Side-chain chemistry of a minibinder against a Stackebrandtia DUF222 protein

The chosen site on the DUF222 domain-containing protein from Stackebrandtia posed a problem of mixed chemistry. Its helices and loops placed leucine, proline and aromatic side chains close to lysines, arginines and hydroxyl groups, so a binder had to cover nonpolar surface while accommodating charged and polar neighbours. All structures and binding outcomes described here were computed, and none was measured.

Target sequence: MSDIETLGARVRGIAAELPVPDTQKAEQRLAEAHAGLSSALRESVEPAGIPQLARAREHVSKAMAVLSTASDNLDEYLISIGLNTAGNINESTSPDETVPVEVAPGSADWWRERVNTISEGDAKTEPGEVTVTRLFSELVERARRGDRDGYRDRLLVAGAGNGSKLPGLSWPLIRNLTADILGHAPTPKDDDRLRGLVRDPVRRLLPKLPEDVTLSQLHGACSLPHVAKDSEGRETDEKPHPADTAATGPAIVAALLSAREKVKGDR

Starting 71-residue minibinder: SYSPEEVADFYDEQLRDIKAAVEDYLYYLGDEDPDPDEVEEIARSILEEQKEEYREDFGGDFPEFQRRILE

The predicted pose of the binder on its target:
């Protein structure tokens, strides 16, 4: 009898030391991720029937199952440590406050919101039927003209599906252009010059794009080291938003094309 | 113009870049450690789709597409 009471007191002592608010935040973020994956799975209905896309959907399904299990385990854990019996009814009461509905990753709204944010726009353009290669050509052409509104429109026409394919086209072109401008493969000594060629043209198209995204794409394409930085200049492990990376590549290509013209024009 | 071997080298290089983009996108969808064989399958499917686009929209291959963008 007293041994059971002693064990109960020890369990309650451990529970009192746990970071319950952070645990509840973690559960909330897991629920949001689950909702986003579920929405992305519903919206990724492609008539093409590509077998590899079916495998990507299976991965999303597995991720949803893992998130659901983690949420259930977290709920069971909170119950098992006696959270509801510790006299913290106000803490155990789920906030009835409306959780802001985050736009699901991969959705058209998720893409549109980010594209509008980085380009300081409010366009409502819907994704359309356009090939990625034609879209890339149109993006470069609009970027060369400094046409921010046209550039934004083409990014919105791309949507998340086609937009995610843009980096795979951008990097080979960036490598080719930088080597052509420099007269040799890029080295770390060339970094300041290359950054100076692209900074202002990219910022004119994408005023709210984090500068680190531009540098990450330039460095990645050129096989240069990159240390990701947040908005305060601190090292970070966070990956950029896919819309940011998609928007940056063609803008860099256009900037480098202009720089190359000046070099060749001096001859 | 490029030899068939040079075009194949361009496609090998392009495949590596596409695989990186696929991994980053899957990471955002919650798959932080995707199966490399599945990444390769997806990337190859994207590459074959893009090869068709080079033919249809530019009348050529990736080096021709690149040349036209870089002009």

In the starting model, the binder's first helix ran past target Trp171, Arg175 and the loop from Lys239 to Pro242. Its second helix met target Lys165, Leu169 and Thr133, and its third lay against target Phe136 and Leu173. Each mutant was made from the running best, initially this design, and compared with it.

Threonine in place of Gln14, in the first helix, gave a mutant predicted to bind far more weakly. Both side chains only grazed the target near Gly168, so local contacts explained little. Elsewhere, binder Glu53 and Tyr54 lost contacts with target Thr133.

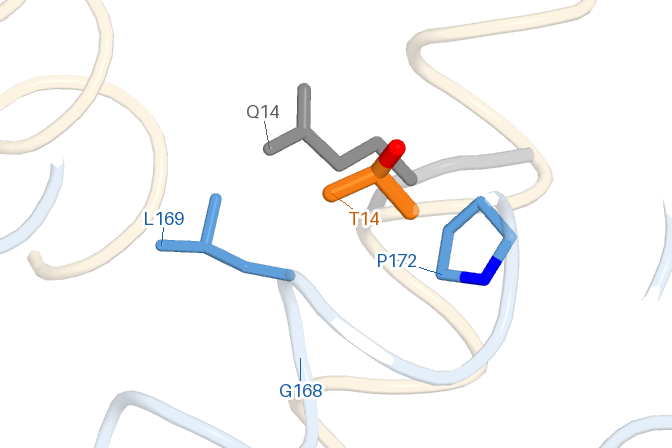
Threonine (orange) in place of Gln14 (gray), with target Gly168, Leu169 and Pro172 (blue). Each close-up shows one of several predicted models, with close polar atoms joined by dashes; the text goes by what most predictions agree on, which may be fewer bonds.

With arginine in place of Glu41, in the second helix, predicted binding was essentially unchanged. Neither residue held a steady contact with the target, which probably explains why a charge reversal was tolerated. The mutation was not kept.

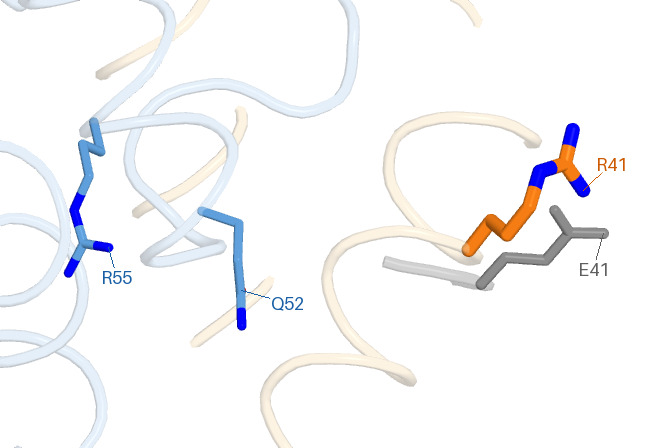
Arginine in place of Glu41, with target Gln52 and Arg55.

A mutant combining leucine in place of Asp17, tryptophan in place of Tyr25, tyrosine in place of Ile42 and alanine in place of Leu70 was predicted to bind far more weakly. It could not be placed reliably on the target. Asp17 had paired with target Arg175, Tyr25 had rested on Ser164, and Leu70 had covered Leu173 and Leu177, whereas Ile42 had no steady partner. Leucine cannot form the salt bridge and alanine offers little nonpolar surface, but no single cause could be identified.

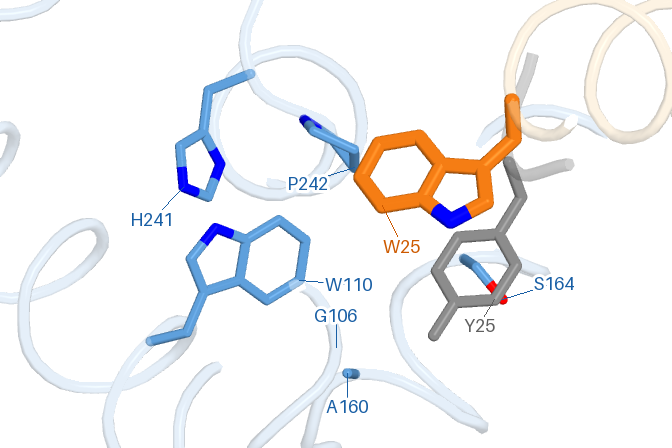
Tryptophan in place of Tyr25, overlaid on the earlier pose, with target Trp110, Ser164 and Pro242.

Valine in place of Ala20 was predicted to tighten binding. The alanine, in the first helix, had made no lasting contact, whereas valine lay against target Trp171 and the binder shifted position. The larger aliphatic group probably helped by reaching the indole ring. This mutant became the running best.

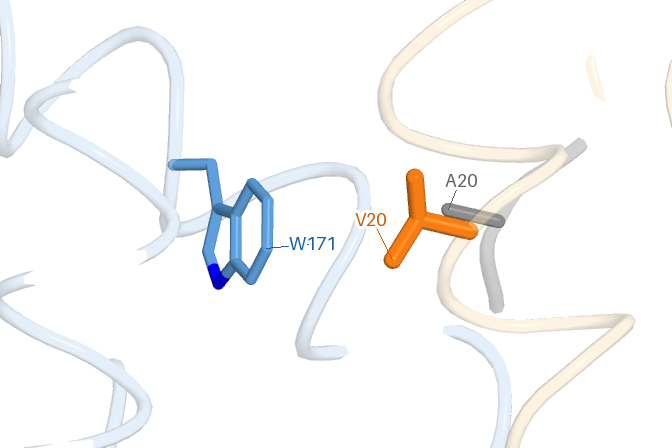
Valine in place of Ala20, with target Trp171.

Arginine in place of Glu41, glutamate in place of Ser45, phenylalanine in place of Gln50 and arginine in place of Gln66 together gave a mutant predicted to bind far more tightly. Gln50 had rested on target Leu169, while Phe50 also reached Val132, Lys165 and Gly168, a largely nonpolar surface suited to an aromatic ring. Glu45 settled against target Pro47, Arg41 only brushed Glu46, and Arg66 kept the glutamine's contacts with Leu173 and Asn176. Binder Gln14 also gained a hydrogen bond to the backbone of target Gly168. Phe50 was a plausible contributor, although its effect was not isolated. All four mutations joined Val20 in the running best.

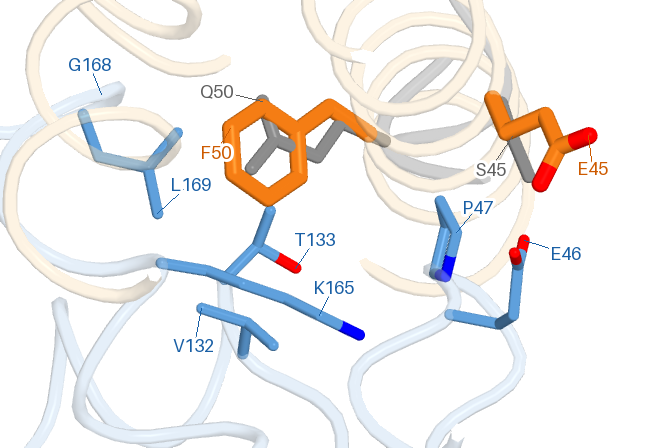
Phenylalanine in place of Gln50 and glutamate in place of Ser45, with target Pro47, Val132, Lys165 and Leu169.

Predicted binding weakened with tryptophan in place of Asp17, glutamate in place of Tyr28, glutamate in place of Asp31 and glutamine in place of Phe58. Trp17 spread over target Gly168, Trp171 and Pro172, but in the shifted pose neither it nor binder Glu13 paired with Arg175. Glu28 still touched target Trp110 and Pro242 but lacked the tyrosine's hydrogen bonds to the backbone of Lys239 and His241. Position 31 lost target Arg42, and position 58 lost Thr133 and Ser137. The added tryptophan surface apparently could not offset these losses.

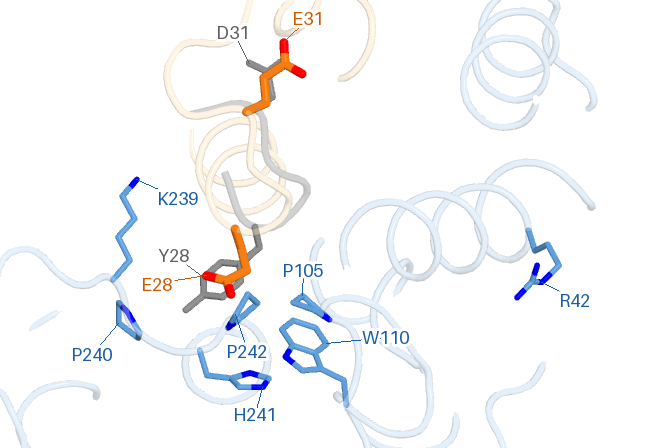
Glutamates in place of Tyr28 and Asp31, with target Arg42, Trp110 and Lys239 to Pro242.

Arginine in place of Gln14 was predicted to bind far more weakly. It touched target Pro172, but gave up the hydrogen bond to Gly168 and brought a positive charge close to Arg175. Repulsion may have compounded the lost bond, although the earlier threonine result showed that this position was sensitive even without a charge.

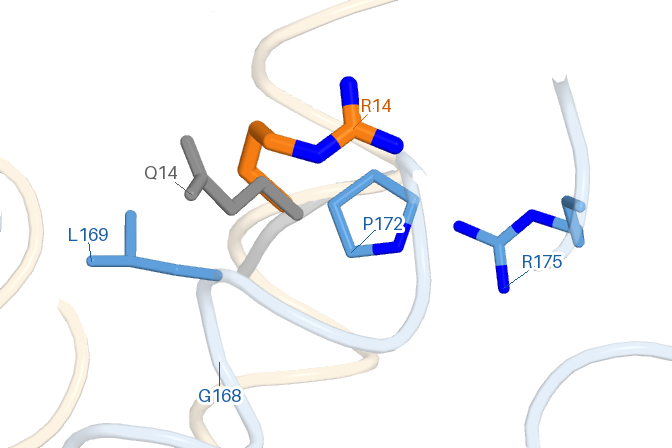
Arginine in place of Gln14, with target Gly168, Pro172 and Arg175.

Asparagine in place of Glu53, in the second helix, left predicted binding about the same and was not retained. The shorter side chain still lay against target Thr131 and Thr133, but lost the hydrogen bonds to the Val132 backbone and to Thr133. Those bonds may have added little, perhaps because water can satisfy the same groups.

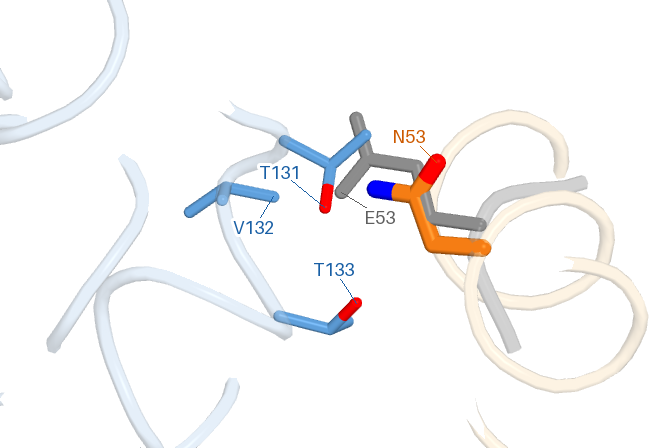
Asparagine in place of Glu53, with target Thr131, Val132 and Thr133.

A mutant carrying asparagine in place of Gln14, threonine in place of Ile46, leucine in place of Phe58 and phenylalanine in place of Arg66 was predicted to bind far more weakly. Asn14 preserved the hydrogen bond to target Gly168, and Thr46 stayed against Lys165. Leu58, however, had no stable contact where the phenylalanine had covered target Thr133 and Ser137. Phe66 exchanged target Asn176 for Leu169 and Pro172 while keeping Leu173. The missing ring at position 58 was one possible cause among several.

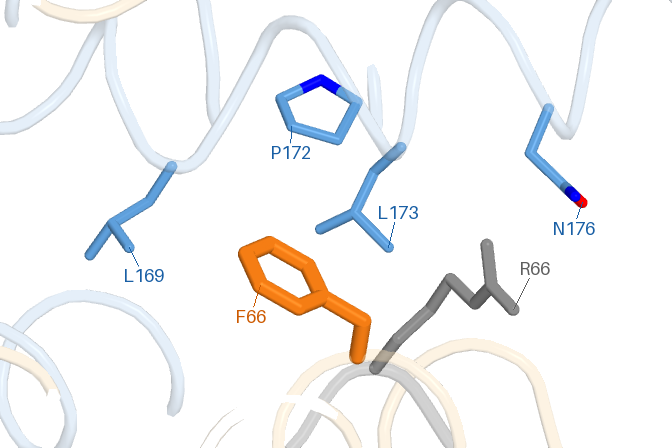
Phenylalanine in place of Arg66, with target Leu169, Pro172, Leu173 and Asn176.

Glutamate in place of Asp17, glutamine in place of Leu26, asparagine in place of Tyr28 and leucine in place of Ile69 together made predicted binding much weaker. No dependable bound structure emerged, so the new contacts were unknown. Tyr28 had fitted against target Trp110 and Lys239 to Pro242, a surface asparagine would struggle to cover. The other mutations lengthened a partner of target Arg175, reshaped the side chain lying on Phe136 and Val140, and made Leu26 polar, which might have affected the binder's own fold.

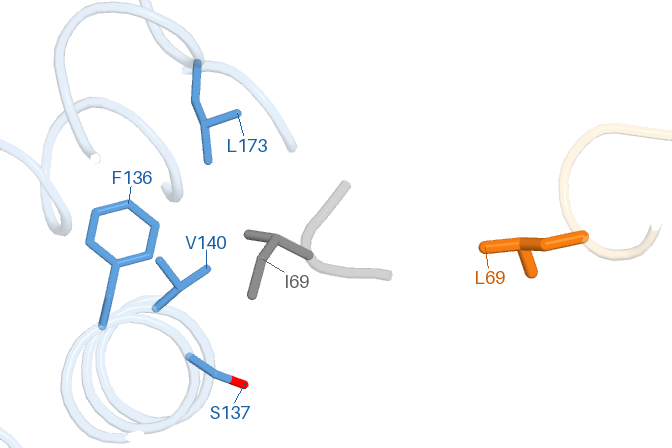
Leucine in place of Ile69, overlaid on the earlier pose, with target Phe136, Ser137, Val140 and Leu173.

With alanine in place of Tyr54, the binder was predicted to bind more weakly. The tyrosine, in the second helix, had lain across target Thr133 and Leu169. Alanine only skimmed Thr133, suggesting that the ring supplied useful packing.

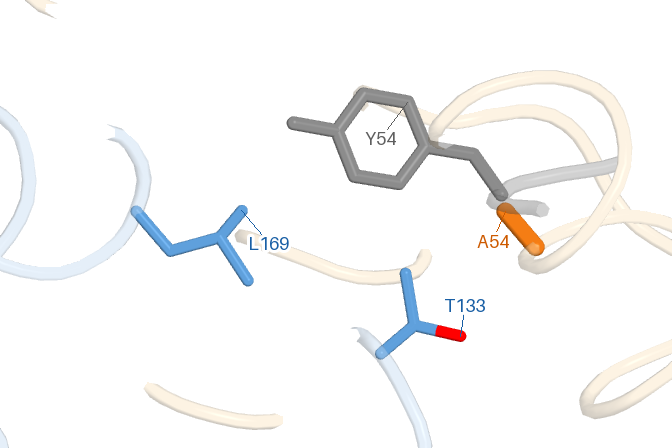
Alanine in place of Tyr54, with target Thr133 and Leu169.

Arginine in place of Tyr54 also weakened predicted binding. It reached target Thr133 and Leu169 but touched them only lightly, so length apparently could not substitute for a broad ring. A new salt bridge between binder Arg66 and target Asp180 did not make up the difference.

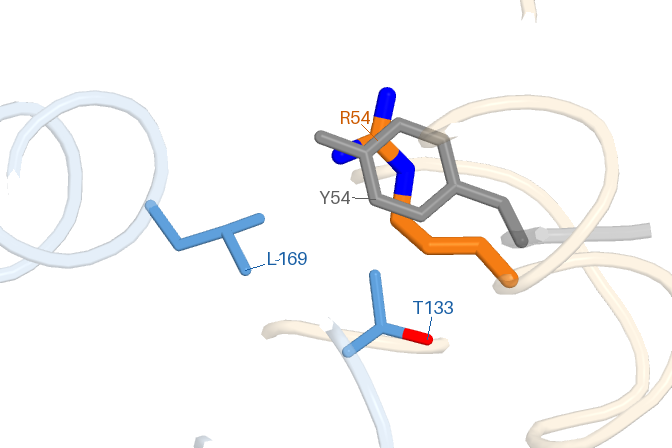
Arginine in place of Tyr54, with target Thr133 and Leu169.

Far weaker binding was predicted for arginine in place of Phe65, in the third helix. The phenylalanine had sat among target Thr133, Phe136 and Leu169, whereas arginine merely brushed Ser137, and binder Ile69 also lost target Phe136. A charged, flexible side chain seemed poorly suited to this mostly nonpolar patch.

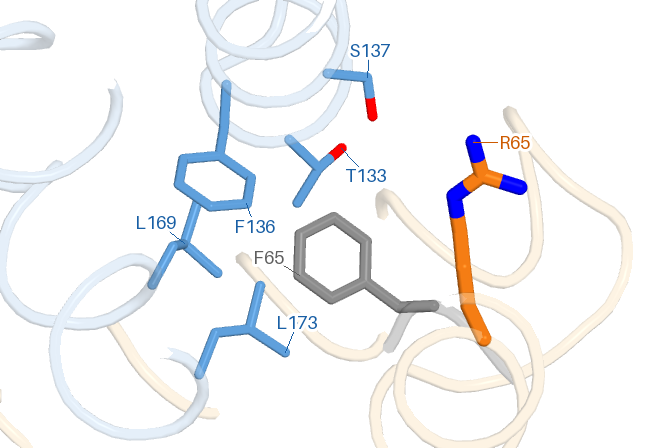
Arginine in place of Phe65, with target Thr133, Phe136, Ser137 and Leu169.

Leucine in place of Phe65 was likewise predicted to bind far more weakly. It retained target Thr133 but reached neither Phe136 nor Leu169. Hydrophobicity alone therefore appeared insufficient, and the position probably required the size and shape of the ring.

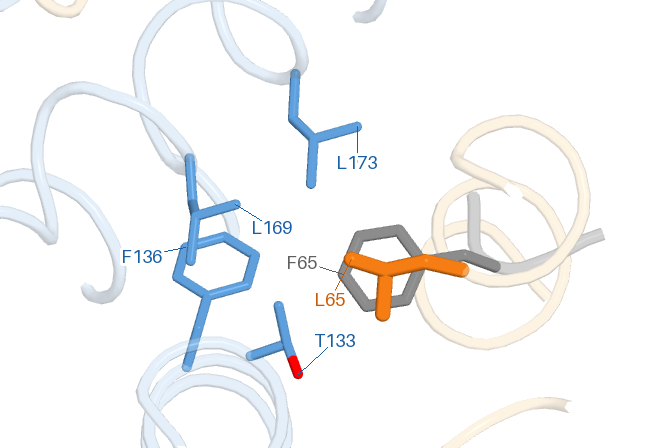
Leucine in place of Phe65, with target Thr133, Phe136 and Leu169.

Combining phenylalanine in place of Val20, glutamate in place of Leu29, tyrosine in place of Arg41 and valine in place of Leu70 caused a large fall in predicted binding. Phe20 remained on target Trp171, Glu29 lost the leucine's glancing contacts, and Tyr41 made only a marginal one. Val70 kept target Leu177 and a backbone hydrogen bond to Arg260, but lost Leu173 and Leu257. The binder also moved, drawing its Tyr28 away from target Lys239 and Pro240. Poorer packing at both ends of the site may have contributed.

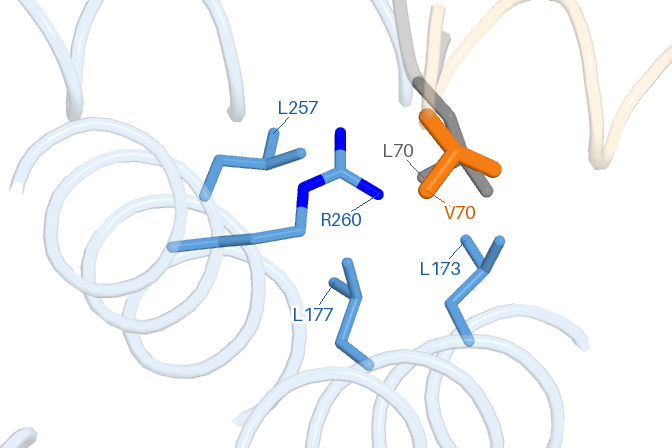
Valine in place of Leu70, with the earlier binder overlaid on the new pose, beside target Leu173, Leu177, Leu257 and Arg260.

Threonine in place of Tyr54 gave a mutant predicted to bind more weakly. Like alanine, it lost target Leu169 and scarcely met Thr133. Keeping a hydroxyl group was not enough, which again pointed to the ring as the useful part of the tyrosine.

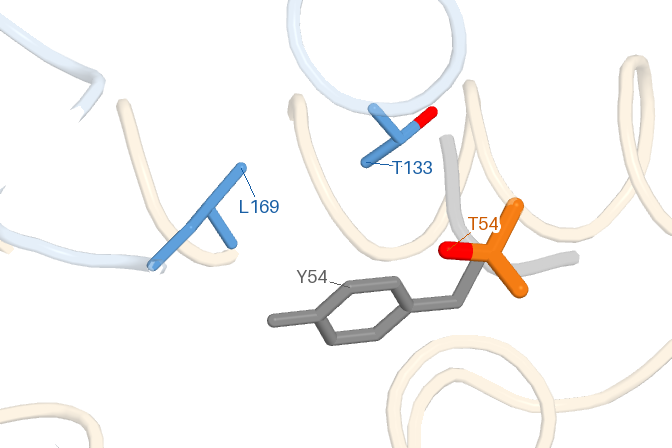
Threonine in place of Tyr54, with target Thr133 and Leu169.

Predicted binding also weakened with glycine in place of Arg66. The arginine had lain along target Leu173 and Asn176, while glycine was left with a faint contact to Leu173. Lost packing was a likely reason, and glycine may also have loosened the third helix.

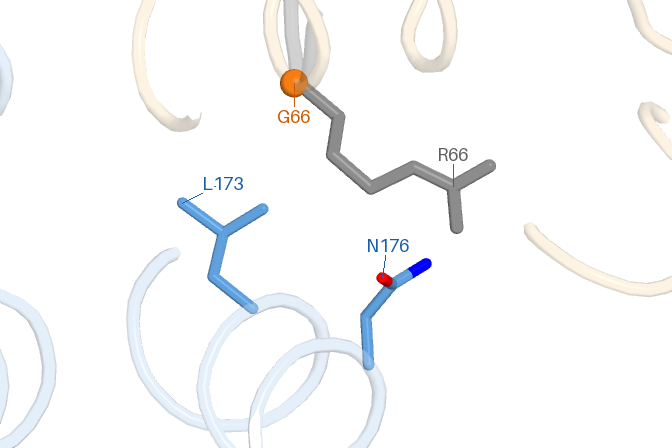
Glycine in place of Arg66, with target Leu173 and Asn176.

The best design overall thus carried Val20, Arg41, Glu45, Phe50 and Arg66. It was predicted to bind far more tightly than the starting design, and its interface was modelled with confidence.

Final sequence: SYSPEEVADFYDEQLRDIKVAVEDYLYYLGDEDPDPDEVERIAREILEEFKEEYREDFGGDFPEFRRRILE

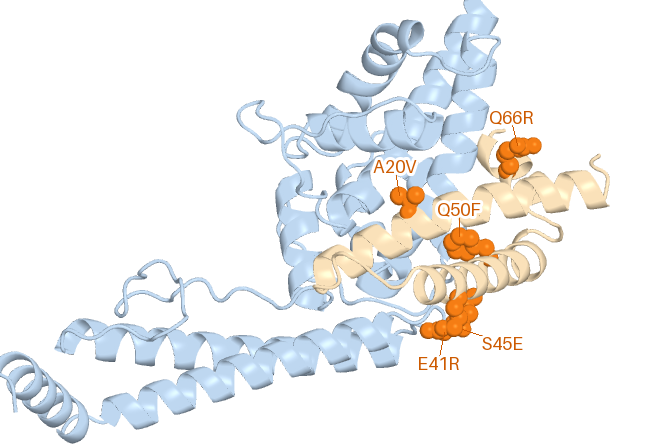
The final complex, with the target pale blue, the binder pale orange and the side chains that differ from the start as orange spheres.

The predictions favored aromatic side chains over the target surface around Thr133, Phe136 and Leu169. The evidence was clearest for binder Phe65 and Tyr54, where smaller or charged replacements weakened predicted binding, while support for Phe50 and Phe58 came from combined mutations. They also favored valine at binder position 20 against target Trp171, glutamine at 14 beside Gly168, and a long side chain at 66 along Leu173.

The best model further used binder Tyr28 against target Trp110 and its neighbouring loop, Ile69 and Leu70 on the nonpolar surface around target Leu173, and acidic residues at 13, 17, 24 and 49 opposite target Arg175, Lys239 and Lys165, although none of these was tested alone. Binder positions 41 and 53 tolerated the single changes tried. The predictions argued against removing the central rings, placing a positive charge at binder position 14 near target Arg175, or introducing glycine at binder position 66.